Designing a minibinder for a Cardiobacterium hominis periplasmic binding protein

The binder covers a surface of this periplasmic binding protein formed by the N-terminal helix, neighbouring helical segments and the loops between them. It mixes nonpolar side chains, charged residues and exposed backbone.

Target sequence: MGDAIGERAAADAYLQQVESALAAYGREVRAAAPQVRRYAVVQFADARQLRIFAPNSLFRVSLDLMGLEQADLGAGNRWGSRLIALPELAQLPEDTCLIIVGPFPRMTEVELSRSYLWQRIGFGARRCLRKVPAVWLFGGPESVALFGRYVHEAMVGDGK

Starting binder, 82 residues in three helices: SGYGRAMLFLQISMMLVMKQLKRMRRNPKNPAQRRGAERLMREVRRNEREAAELFNQPPNRRAAAALRREFRAVVREVKRLG

Every structure and outcome here reflects a computed view of the interface rather than a laboratory measurement. Each mutant is made from, and compared with, the incumbent, the best design so far. All substitutions are in the binder.

Q: What follows from A to P at position 52, in helix 2?

A: A large predicted loss. A52 rests against target F138, whereas the mutant cannot be placed reliably on the target. Proline lacks the backbone NH that a helix needs, so it probably distorts this segment.

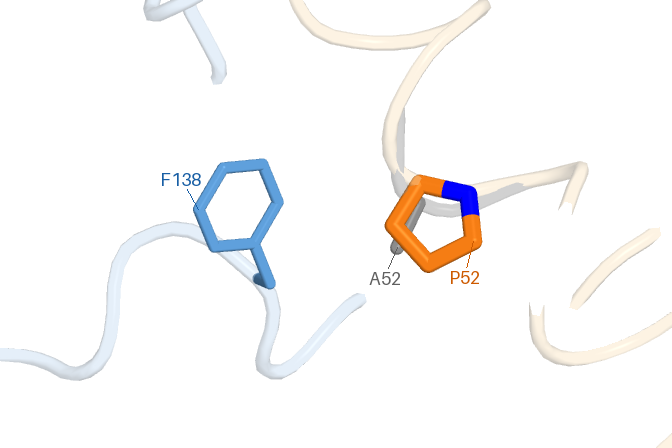
A to P at position 52 near target F138, with the old side chain gray, the new one orange and target residues blue. Here and below, any dashes link polar atoms that lie close in one sampled model; the text goes by what most predictions agree on, which may be fewer bonds.

Q: How do R to L at position 5 and F to A at position 9, both in helix 1, fare?

A: Predicted binding is reduced. Position 5 gives up target L15 and a salt bridge to target E19, meeting target L65 instead. F9 covers target R8, A11, D12 and L15, while alanine only grazes the last. Either substitution could be responsible.

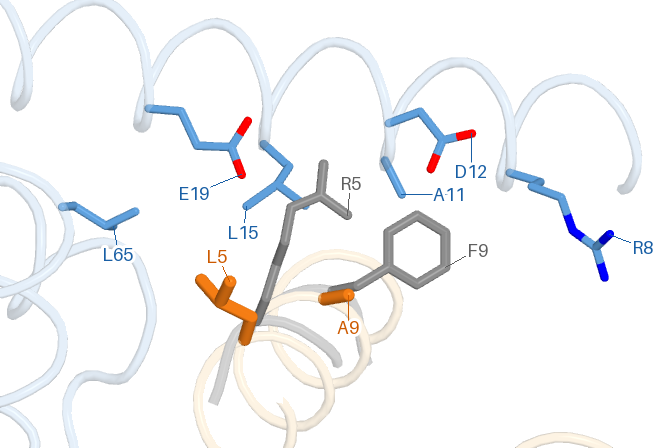
R to L at position 5 and F to A at position 9, with target L15, E19 and L65.

Q: What about R to T at position 5 alone?

A: This is a predicted loss. Threonine keeps the contact with target L15 but cannot form the salt bridge to target E19, suggesting that the charge pair matters.

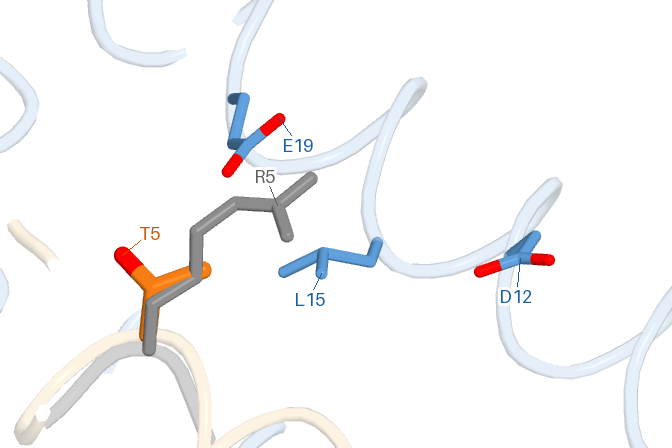
R to T at position 5, with target D12, L15 and E19.

Q: Further along helix 1, what does Q to Y at position 20 do?

A: Predicted binding is essentially unchanged. Glutamine brushes target D3 and E7, while tyrosine lies against target I5, apparently adding little. The starting design remains the incumbent.

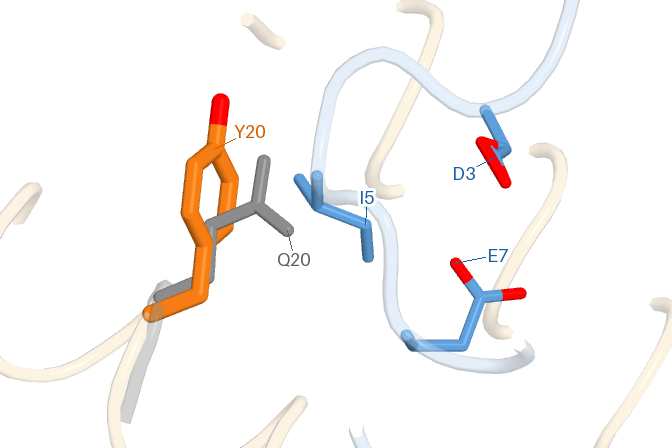
Q to Y at position 20, with target D3, I5 and E7.

Q: What if F to L at position 9 accompanies Q to Y at position 57, in a loop?

A: Predicted binding is reduced. Leucine retains target A11 and L15 but loses target R8 and D12. Y57 adds a hydrogen bond to target R78, which also gains a salt bridge from binder E53. However, binder Q11 and N56 lose their packing against target P141 and L137, respectively. Neither substitution can be singled out.

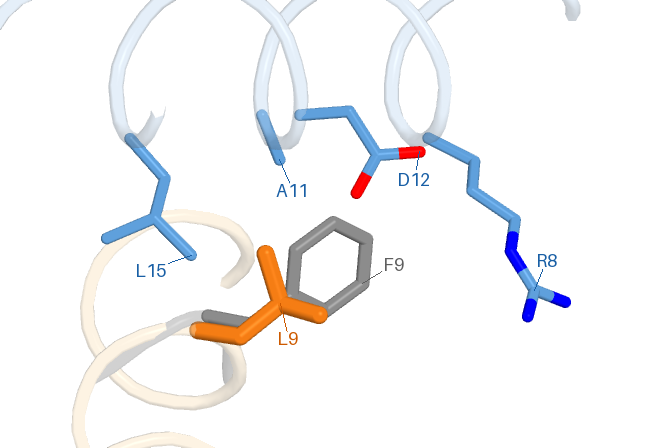
F to L at position 9, with target R8, A11, D12 and L15.

Q: How does a mutant with R to K at position 5 and F to N at position 9 compare?

A: It shows a predicted loss. Lysine preserves the salt bridge to target E19 but leaves target L15. Asparagine hydrogen-bonds to target D12 while covering less surface than phenylalanine. Thinner packing may explain the result.

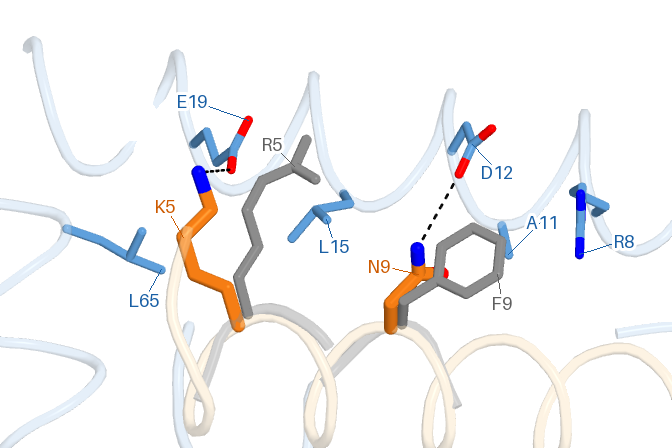
R to K at position 5 and F to N at position 9, with target D12, L15 and E19.

Q: And R to N at position 5 with F to Y at position 9?

A: Predicted binding is sharply reduced. No dependable bound arrangement emerges, so contacts cannot explain why. Uncharged asparagine cannot replace the salt bridge to target E19, but its effect is not separated from tyrosine's.

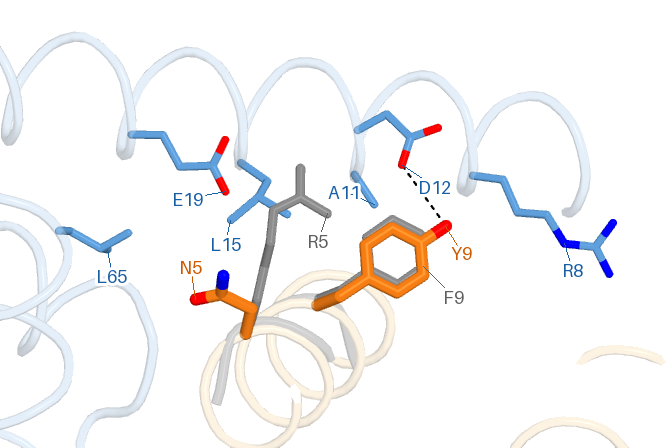
R to N at position 5 and F to Y at position 9, with target D12, L15 and E19.

Q: What comes of M to A at position 14, in helix 1, with R to H at position 68, in helix 3?

A: A predicted loss. Neither position touches the target consistently, before or after, though binder N56 loses its packing against target L137. The effect may be indirect, through the binder's own fold.

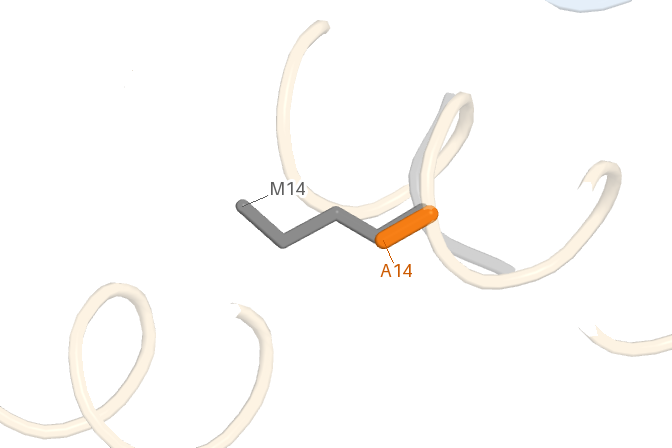
M to A at position 14, with no target residue near enough to show.

Q: How do F to Y at position 9 and Q to H at position 20 fare together?

A: They give a predicted gain, and this mutant becomes the incumbent. Y9 loses target R8 but stays against target A11, D12 and L15, adding a hydrogen bond to the aspartate. H20 reaches target I5. Either new contact could help. The result also suggests that tyrosine alone does not account for the earlier large loss alongside N5.

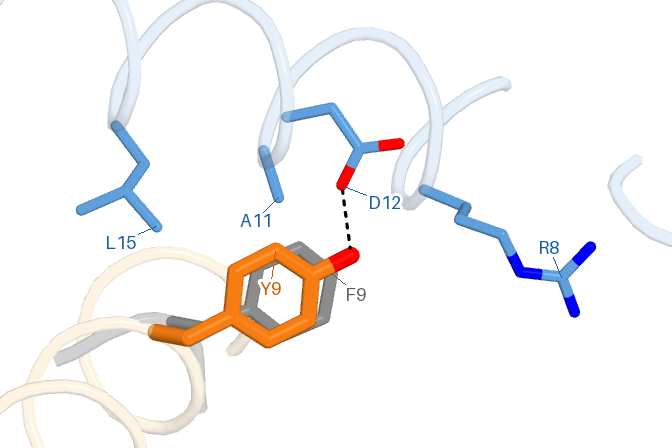
F to Y at position 9, with target R8, A11, D12 and L15.

Q: What does L to F at position 16, in helix 1, do?

A: Predicted binding is improved, and F16 is carried forward. Leucine touches target A10 and A11, while the ring also reaches target E7 and Y14. The small alanines plausibly leave room for a broader side chain. The gain comes even though binder R5 slips off target L15.

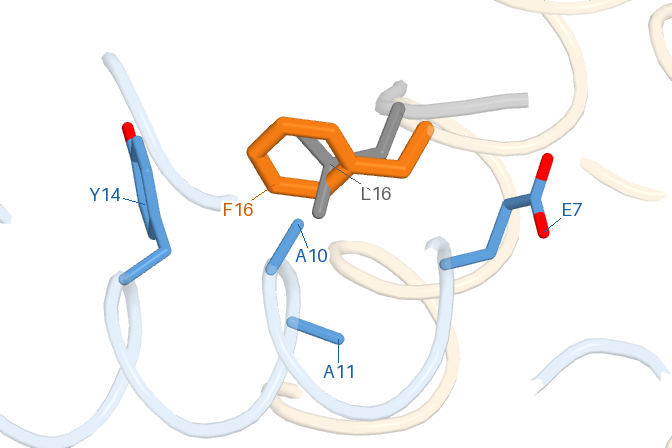
L to F at position 16, with target E7, A10, A11 and Y14.

Q: In helix 2, what follows from F to M at position 55?

A: A predicted gain, so M55 joins the incumbent. Methionine keeps target L58 and V61 but gives up target V144. Binder N56 now meets target S57, while binder Q57 loses a backbone hydrogen bond to target N56. A slimmer, flexible side chain may let this helix end settle better.

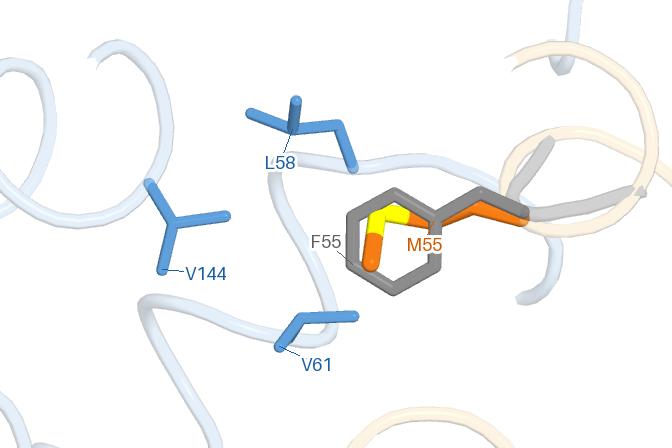
F to M at position 55, with target L58, V61 and V144.

Q: What about H to R at position 20 with N to D at position 56, at the end of helix 2?

A: Predicted binding is reduced. R20 trades target I5 for a salt bridge to target E7. D56 loses packing against target S57 and F138, and the hydrogen bond to target L137's backbone. Aspartate lacks asparagine's amide donor, a plausible cause, though it is not tested alone.

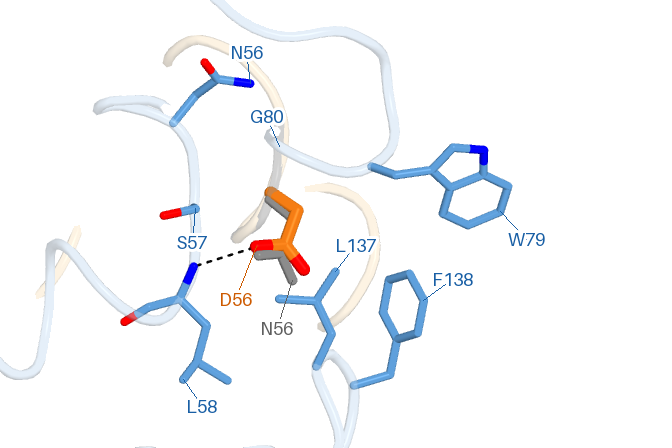
N to D at position 56, with target S57, L58, L137 and F138.

Q: How does Y to D at position 9 compare?

A: Predicted binding holds about level, and Y9 stays. Aspartate still touches target L15, but loses tyrosine's other contacts and puts a negative charge near target D12. Binder V17 gains contact with target I5, which may compensate. In this background, the ring and its hydrogen bond appear dispensable.

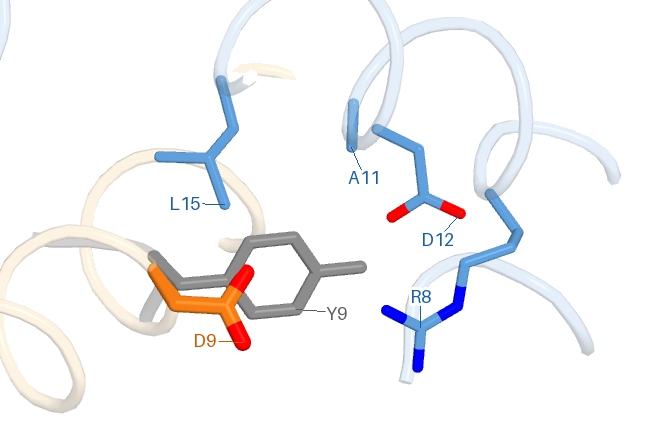
Y to D at position 9, with target R8, A11, D12 and L15.

Q: What happens with Q to T at position 11, in helix 1, and N to Y at position 56?

A: The predicted loss is large. T11 only skims target P141, where glutamine sits closely. Y56 loses the hydrogen bonds to the backbone of target L58, G80 and L137. Binder L8, A52 and M55 each lose a contact, although binder M15 gains target E142. The bulky ring probably disrupts a close polar fit, but threonine may contribute.

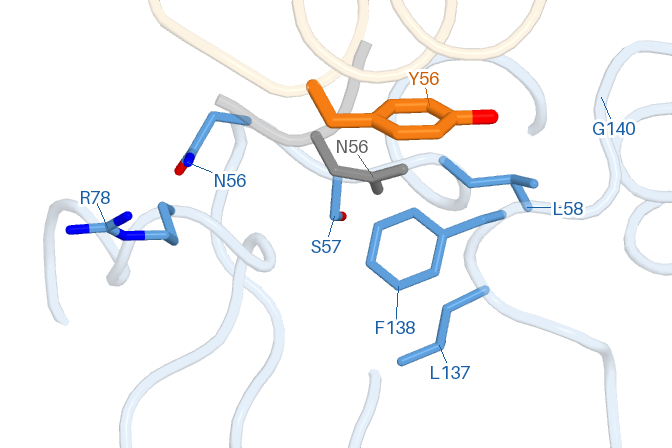
N to Y at position 56, with target S57, L58, L137 and F138.

Q: What does M to Y at position 55 do?

A: Predicted binding is greatly reduced. Tyrosine keeps target L58 and V61 and adds target V144, while binder N56 loses target S57. Phenylalanine touches the same three residues and also trails methionine, so a ring may fit awkwardly here. A hydroxyl among nonpolar groups could add to the cost.

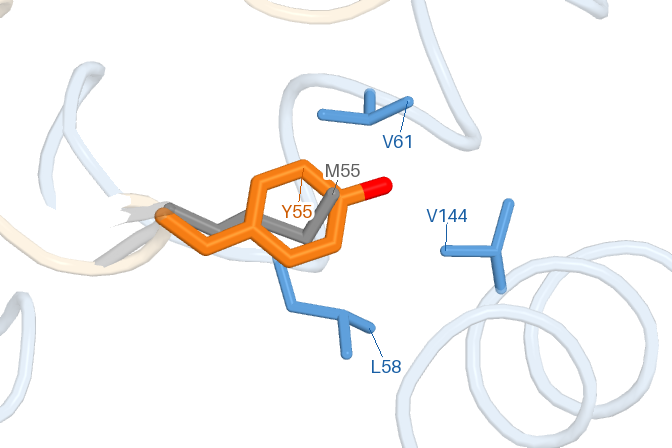
M to Y at position 55, with target L58, V61 and V144.

Q: How do Y to Q at position 9 and R to Q at position 72, the latter in helix 3, fare?

A: Predicted binding is about the same, so the incumbent stands. Q9 retains only target L15, Q72 firms up a marginal contact with target M1, and binder V17 meets target I5. These shifts may offset one another.

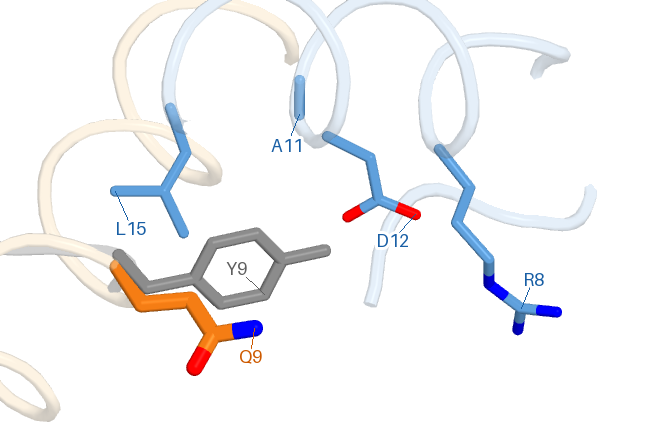
Y to Q at position 9, with target R8, A11, D12 and L15.

The best design overall carries Y9, F16, H20 and M55, a large predicted gain over the start, with a confidently modelled interface.

Final sequence: SGYGRAMLYLQISMMFVMKHLKRMRRNPKNPAQRRGAERLMREVRRNEREAAELMNQPPNRRAAAALRREFRAVVREVKRLG

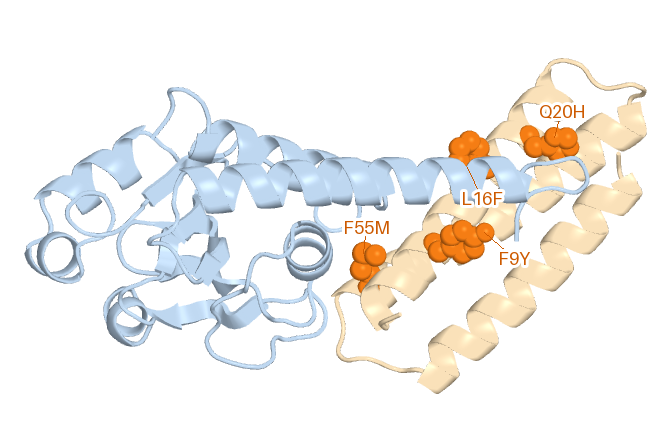
The final complex, target pale blue and binder pale orange, with side chains that differ from the start as orange spheres.

Along binder helix 1, the predictions favor arginine at position 5, paired with target E19, and phenylalanine at position 16, spread over target A10 and A11. Binder L8, I12 and M15 supply nonpolar contacts, though none is varied. Y9 and H20 help as a pair, yet position 9 tolerates smaller polar residues in the final background.

In helix 2, they favor alanine at position 52, flexible, nonpolar methionine at 55, and asparagine at 56 to hydrogen-bond with the target's backbone. They argue against proline at 52, tyrosine at 55 and removing the charge at 5, and, less directly, against aspartate or tyrosine at 56.